The target is an antibiotic biosynthesis monooxygenase from Actinomycetes, or possibly one domain of it: MTFIQIVEMRSRNIDELRALYERWEQATEGTATLRRSILTQNRNDPHQVTIIAFFDSYEAAMQNSRLPETTALAGKAAALAEGPLAFHDLDVLDEHPGTTRVSP

The starting design, and first lead, is a 69-residue minibinder: SDELREQMREMAEAMYEGFVEAMLESIEEAEESGDPDELEEAIREAYKKFDDFVKTFLAMMARFIRSNQ

The predicted pose of the binder on its target:
Amino acid sequence: MTFIQIVEMRSRNIDELRALYERWEQATEGTATLRRSILTQNRNDPHQVTIIAFFDSYEAAMQNSRLPETTALAGKAAALAEGPLAFHDLDVLDEHPGTTRVSP
Amino acid sequence: SDELREQMREMAEAMYEGFVEAMLESIEEAEESGDPDELEEAIREAYKKFDDFVKTFLAMMARFIRSNQ
């Protein structure tokens, strides 16, 4: 994992965001460059949503952003938001394994 | 450049279509309810969200421009 996109938004429609992602995933099966996506809700502000998306590179992330299905997703997500979406495009500088030993 | 402009236009069209489709679905659901107050509320919500959509759209276009520099 070498590149991260973060999308921040406010929404009362989290279940619809989940459904939207599922439809996008079906529409882009086999063509998307997304490695992992995490949908989060702020524990202290339940309408604040943060999406963390992982790609192999900045180029892979921008390739995904240019897919018609992905730009349509952004428009549909905007319709589910209260206020504008905020985007952060992040190079991963370093990644450290945790110090917690995982044991059966 | 003409290539950048065409790519931006295509992205803009897809994003706008996604937004409009979602707004129209919301309005259609309210219309099918048969309640004129629900329909009026759905239309008001669509107007309110349009301003936010423009800000999101401009942020995405700026990100795209940066990616081609």

The binder's first helix lies along the target's helical stretch from R66 to A79. Its second follows the target's A81–L85 loop and reaches strand residues F87 and D89 and helical residues Y58 and M62. All structures and binding effects here are model predictions, which experiments might not bear out.

## Mutant 1

In the binder, A14 rests against target P68, D52 hydrogen-bonds to the backbone of target G83, and R63 forms a salt bridge with target D89. What does A14M+D52I+R63E do?

Predicted binding is greatly reduced, and the binder cannot be placed reliably. Isoleucine has no side-chain hydrogen bond to offer, and glutamate may repel target D89, but the effects cannot be separated.

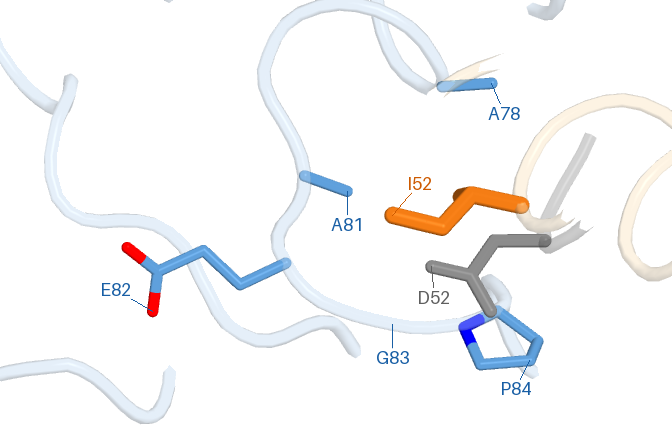
D52I near target A81–P84, with the old side chain gray, the new one orange and target residues blue. These views use one predicted model apiece and draw its polar contacts as dashes; the text counts only contacts that most of the models share.

## Mutant 2

Binder M15 lies against target T71 and A74, A14 against P68, and D52 against the G83–P84 loop. How does A14H+M15N+D52H fare?

Computed binding goes down sharply. Yet H14 adds contact with target T71, N15 hydrogen-bonds to that residue's backbone, and H52 keeps the bond to G83. These contacts do not explain the loss.

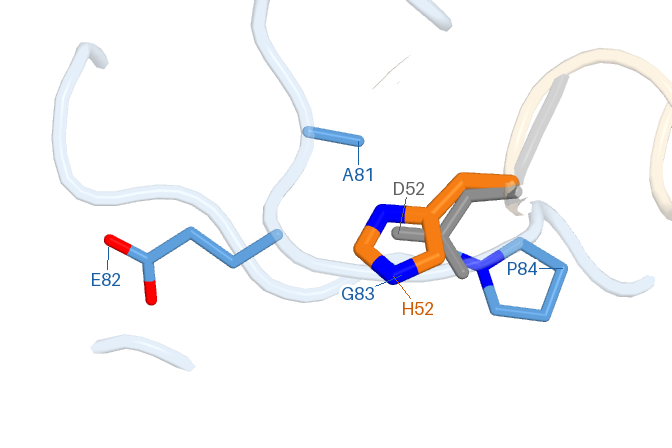
D52H beside target A81–P84.

## Mutant 3

Binder F19 covers target G75, A78 and A79, F53 grazes the same patch, and K49 hydrogen-bonds to the backbone of target A79 and A81. What follows from F19L+K49E+F53W?

Predicted binding falls steeply, leaving no dependable pose. Glutamate cannot donate lysine's hydrogen bonds, and resizing both aromatic residues may spoil the fit over the target's small side chains.

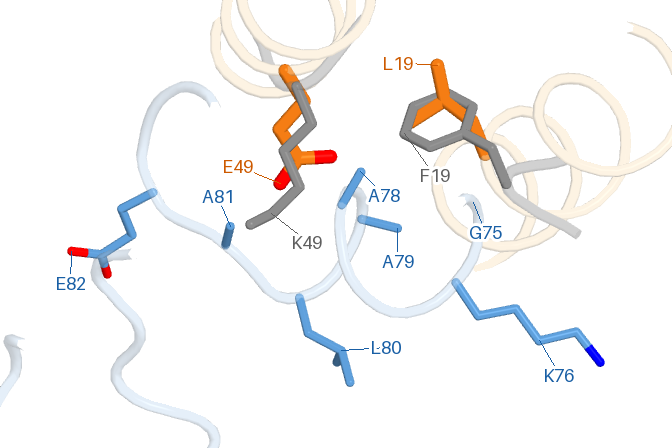
F19L and K49E by target G75, A78, A79 and A81.

## Mutant 4

Binder K49 and D52 bond to the target loop's backbone, while F64 leans on target R66. Where does K49M+D52Y+F64Q leave binding?

It is predicted to weaken binding. Q64 gains hydrogen bonds to target R66 and the M62 backbone, but M49 only brushes A79, and Y52 lies along the loop without bonding to it. The losses at the loop may outweigh the gain.

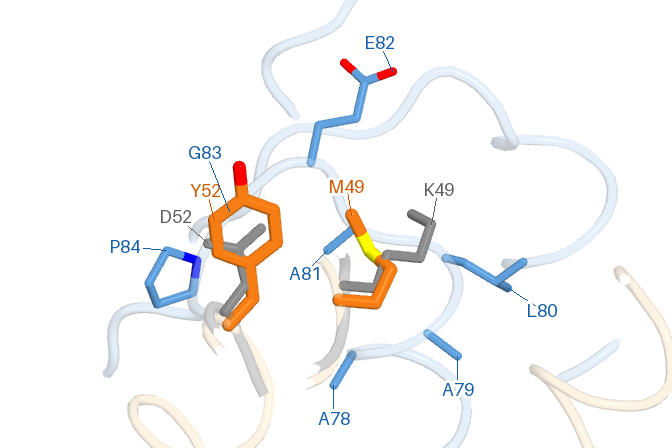
D52Y and K49M along target A78–P84.

## Mutant 5

Binder M23 and K49 both meet target A79, and the binder's own R66 skims target Y58. What is the effect of M23D+K49E+R66F?

Predicted binding is much reduced, and the pose becomes uncertain. Placing acids by a nonpolar alanine and backbone carbonyls, close to target E82, is plausibly unfavorable.

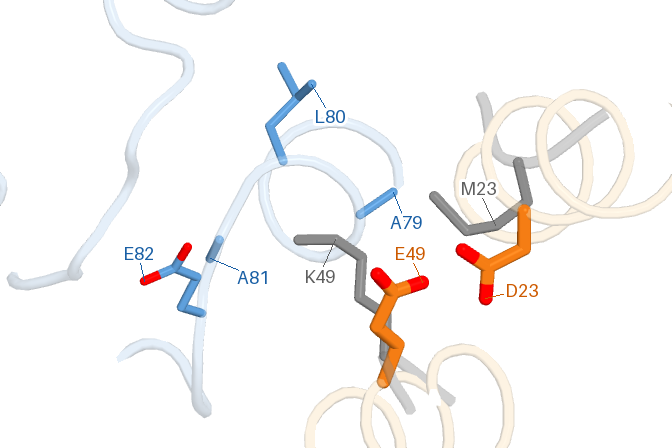
K49E and M23D near target A79–E82.

## Mutant 6

Binder D52 bonds to target G83, F53 lightly touches G75 and A78, and R63 lies on F87 while pairing with D89. How does D52S+F53L+R63E compare?

Computed binding drops a long way. S52 keeps the backbone bond and L53 still grazes its patch. E63 hydrogen-bonds to target Y58, but leaves F87 and puts a negative charge near D89. That reversal is a likely contributor, though contacts also shift along the first helix.

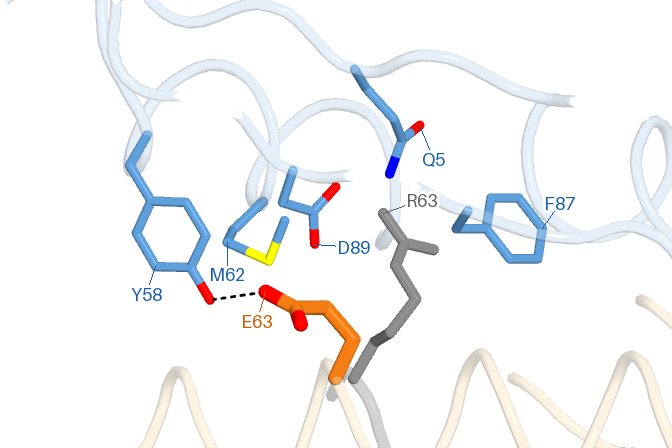
R63E among target Y58, M62, F87 and D89.

## Mutant 7

Binder G18 sits just off target A72, G75 and K76, M23 touches A79, and D52 bonds to G83. What happens with G18H+M23W+D52N?

The mutant is predicted to weaken binding greatly. H18 reaches target A72 and K76, but W23 finds no lasting contact and N52 loses the backbone bond. Binder E21 also loses its salt bridge to target K76, perhaps displaced by the nearby histidine.

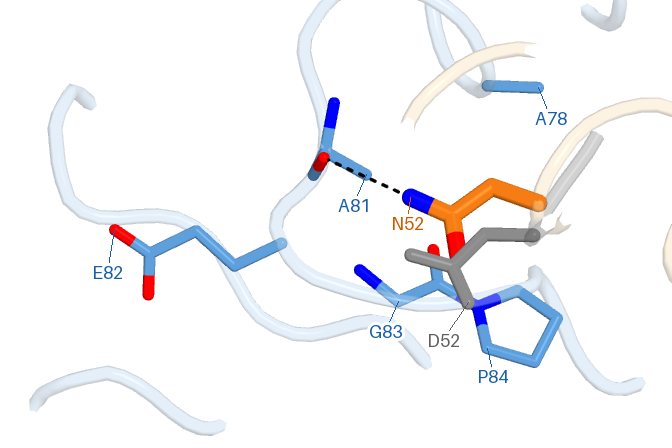
D52N next to target A81–P84.

## Mutant 8

Binder F19 and F53 face target G75 and A78, and K49 bonds to the backbone just beyond. What comes of F19M+K49R+F53R?

Predicted binding is heavily reduced, with no trustworthy placement. Arginine preserves the charge at 49, but at 53 it brings charge to a nonpolar patch that also loses the F19 ring, which probably suits it poorly.

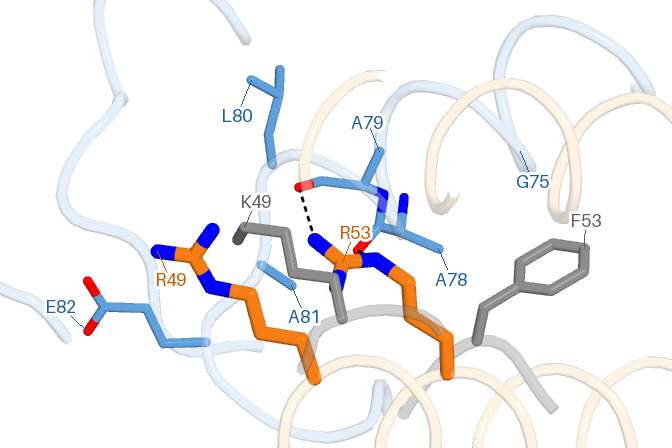
K49R and F53R near target G75 and A78–E82.

## Mutant 9

Binder K49 bonds to target A79 and A81, F53 skims G75 and A78, and K55 rests on P84. How does K49Y+F53M+K55L perform?

Computed binding goes far down, and the binding position is unresolved. Losing the amine that bonds to the target backbone may matter, as may losing the F53 ring.

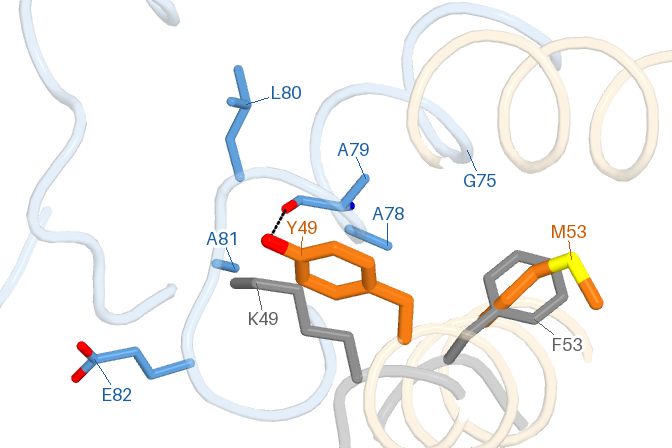
K49Y and F53M by target G75 and A78–E82.

## Mutant 10

Binder D52 meets target G83 and P84, R63 meets F87 and D89, and binder R66 just reaches Y58. What does D52F+R63V+R66K bring?

A large fall in predicted binding follows, without a credible pose. Valine cannot pair with target D89, and phenylalanine may be too bulky for the loop.

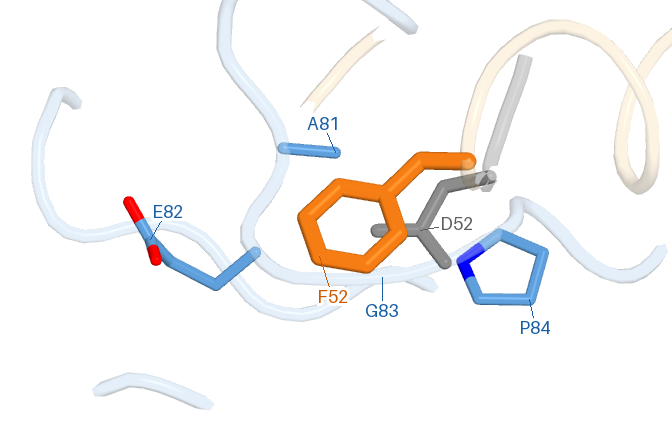
D52F beside target A81–P84.

## Mutant 11

On the binder's first helix, A14 touches target P68, while G18 and F19 face the region around target G75. What is expected of A14L+G18D+F19K?

Predicted binding is strongly reduced, and no convincing complex forms. The likely difficulty is burying charged side chains against a surface rich in glycine and alanine.

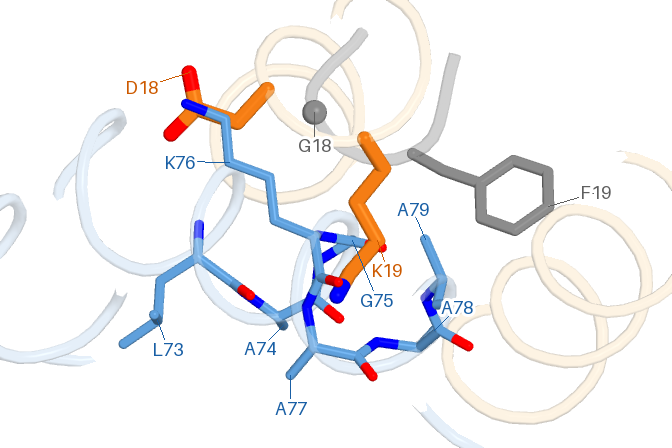
F19K and G18D, overlaid on the lead's pose, beside target L73–A79.

## Mutant 12

Binder A14 contacts target P68, F64 contacts R66, and S67 contacts Y58 and M62. How does A14N+F64Q+S67A turn out?

Predicted binding is improved, and this becomes the current lead. N14 and A67 keep the same partners, while Q64 adds hydrogen bonds to target R66 and the M62 backbone. Glutamine can both donate and accept, which may suit this polar spot. It made the same bonds in mutant 4, however, and is never tested alone.

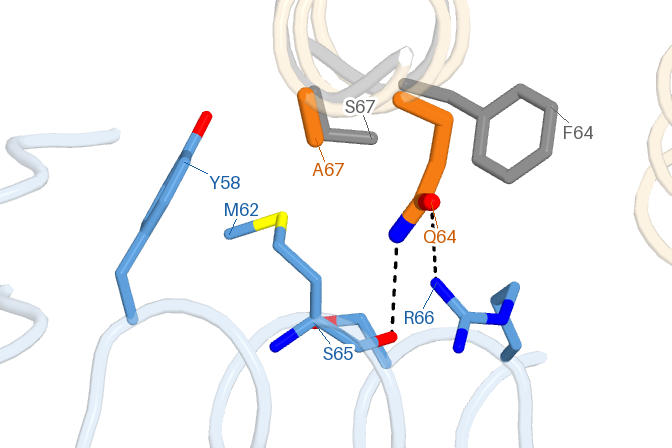
F64Q and S67A near target Y58, M62, S65 and R66.

## Mutant 13

In the current lead, G18 lies near target G75, K55 touches P84, and T56 hydrogen-bonds to the L85 backbone while touching F87. What does G18Q+K55I+T56Y change?

Computed binding goes down. Q18 fills space by target A72, G75 and K76, and binder N14 gains hydrogen bonds, but I55 loses P84. Y56 stays against target L85 and F87 without the backbone bond, presumably because its hydroxyl sits too far out.

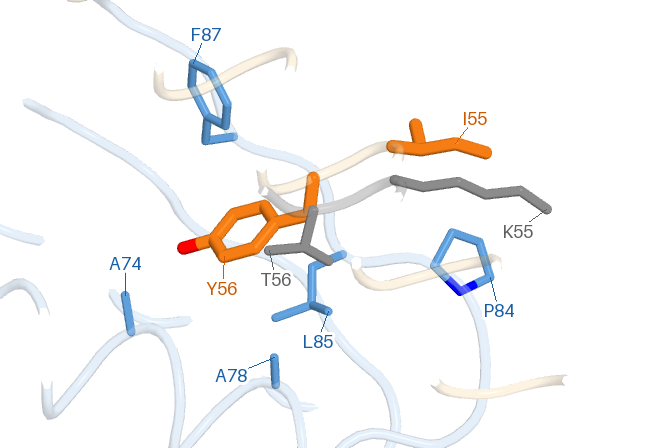
T56Y and K55I near target P84, L85 and F87.

## Mutant 14

Binder M15 now lies on target A74 and G75, S26 has no lasting target partner, and D52 bonds to G83. What results from M15A+S26H+D52G?

Predicted binding is essentially unchanged, so the current lead stays. A15 and G52 hardly reach the target, and H26 makes no stable contact. Binder F53 settles onto target G75 and A78, and M60 onto T71, perhaps compensating. The D52 bond thus appears dispensable here, which cautions against blaming earlier losses on it alone.

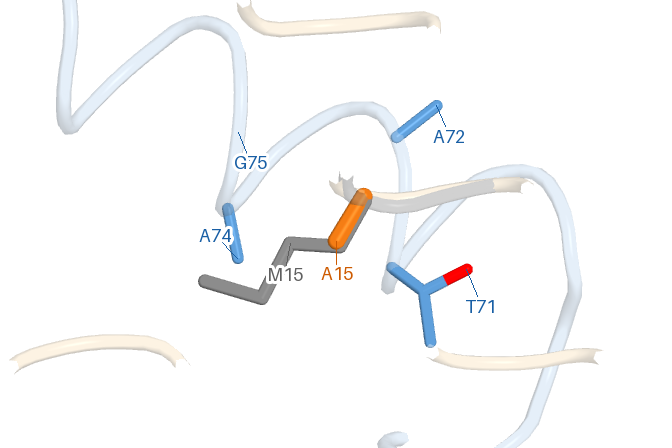
M15A facing target T71, A72, A74 and G75.

## Mutant 15

Binder M15 and F19 cover target A74, G75, A78 and A79, while A67 sits against Y58 and M62. How does M15I+F19L+A67L do?

It is predicted to weaken binding severely, and the binder's placement is unreliable. All the new residues are nonpolar, so shape is the likelier problem: leucine may be cramped at 67 or a poor substitute for the ring at 19.

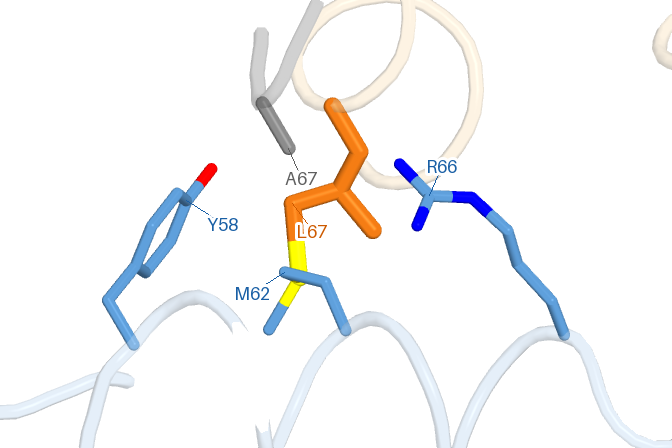
A67L by target Y58, M62 and R66.

## Mutant 16

Binder M15 touches target A74 and G75, A22 touches K76, and S26 has no regular contact. What does M15A+A22V+S26H yield?

Computed binding goes up, making this the current lead. A15 touches only lightly, V22 extends from target K76 to A79 and L80, and H26 hydrogen-bonds to target E16, although binder E25 also nears that acid. Valine's wider nonpolar contact plausibly helps. Mutant 14 shares the other two substitutions but also carries D52G, so the comparison does not isolate A22V.

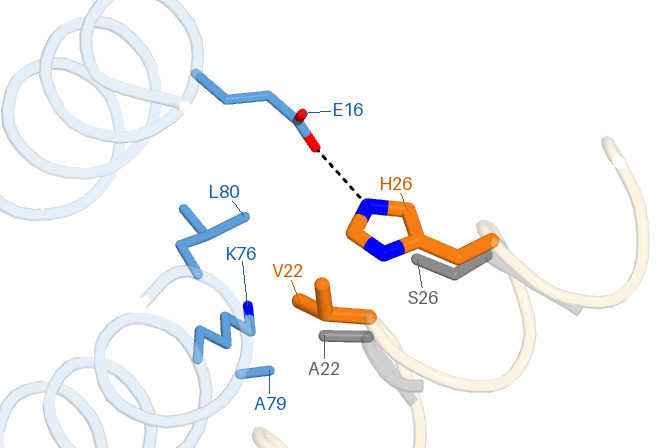
A22V and S26H near target E16, K76, A79 and L80.

## Mutant 17

Binder Q7 lies against target R66, while F57 and I65 make no sustained target contact. What is the effect of Q7I+F57L+I65V?

Predicted binding stays about level, and the current lead is kept. I7 still touches target R66, and L57 and V65 remain off the interface. Binder E25 is no longer close to target E16, with no evident benefit.

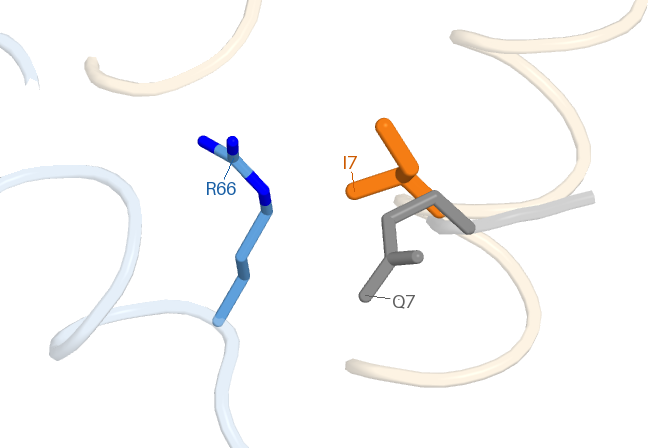
Q7I beside target R66.

## Mutant 18

Binder Q7 touches target R66, whereas E13 and D51 have no consistent target partners. How does Q7I+E13R+D51V fare?

Computed binding is again about the same, and the current lead stands. I7 keeps its contact, and binder E25 again parts from target E16. R13 and V51 do not engage the target, which probably explains why their altered charges matter little.

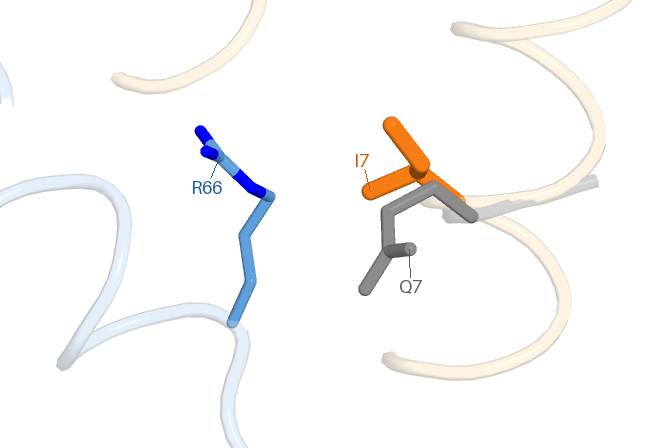
Q7I next to target R66.

## What the predictions favor

The best design is mutant 16, carrying A14N+M15A+A22V+S26H+F64Q+S67A, with a confidently modelled interface and far stronger predicted binding than the start: SDELREQMREMAENAYEGFVEVMLEHIEEAEESGDPDELEEAIREAYKKFDDFVKTFLAMMARQIRANQ

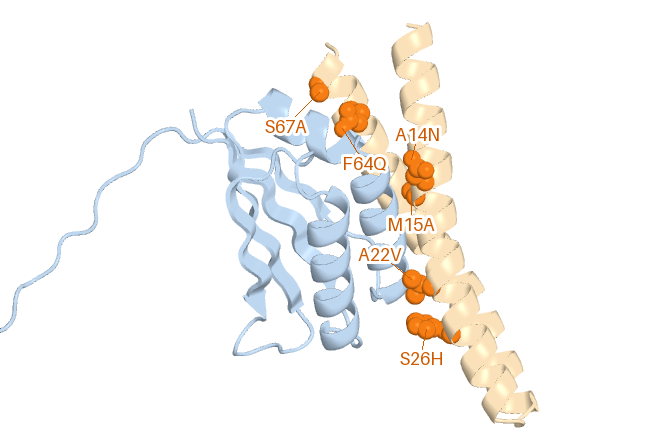
The final complex, with the target pale blue, the binder pale orange and side chains that differ from the start as orange spheres.

Because substitutions always come in groups, these preferences are inferences. Over the target's G75–L80 patch, the predictions favor nonpolar binder residues: phenylalanine at 19 and 53, valine at 22 and methionine at 23. Binder M11 and M60 add nonpolar contact around target T71.

Along the target loop, they favor binder side chains that hydrogen-bond to backbone, especially K49 and T56. Around the edges, binder R63 and E21 complement target D89 and K76, H26 bonds to E16, and Q64 bonds to R66 and M62. The small A67 fits against target Y58 and M62.

Binder positions 15 and 52 can be small, and 7, 13, 51, 57 and 65 tolerate the changes tried. The main things to avoid are charges facing the nonpolar patch, an acid opposite target D89, and replacing binder F19, K49, F53 or R63: every mutant that alters any of these has weaker predicted binding.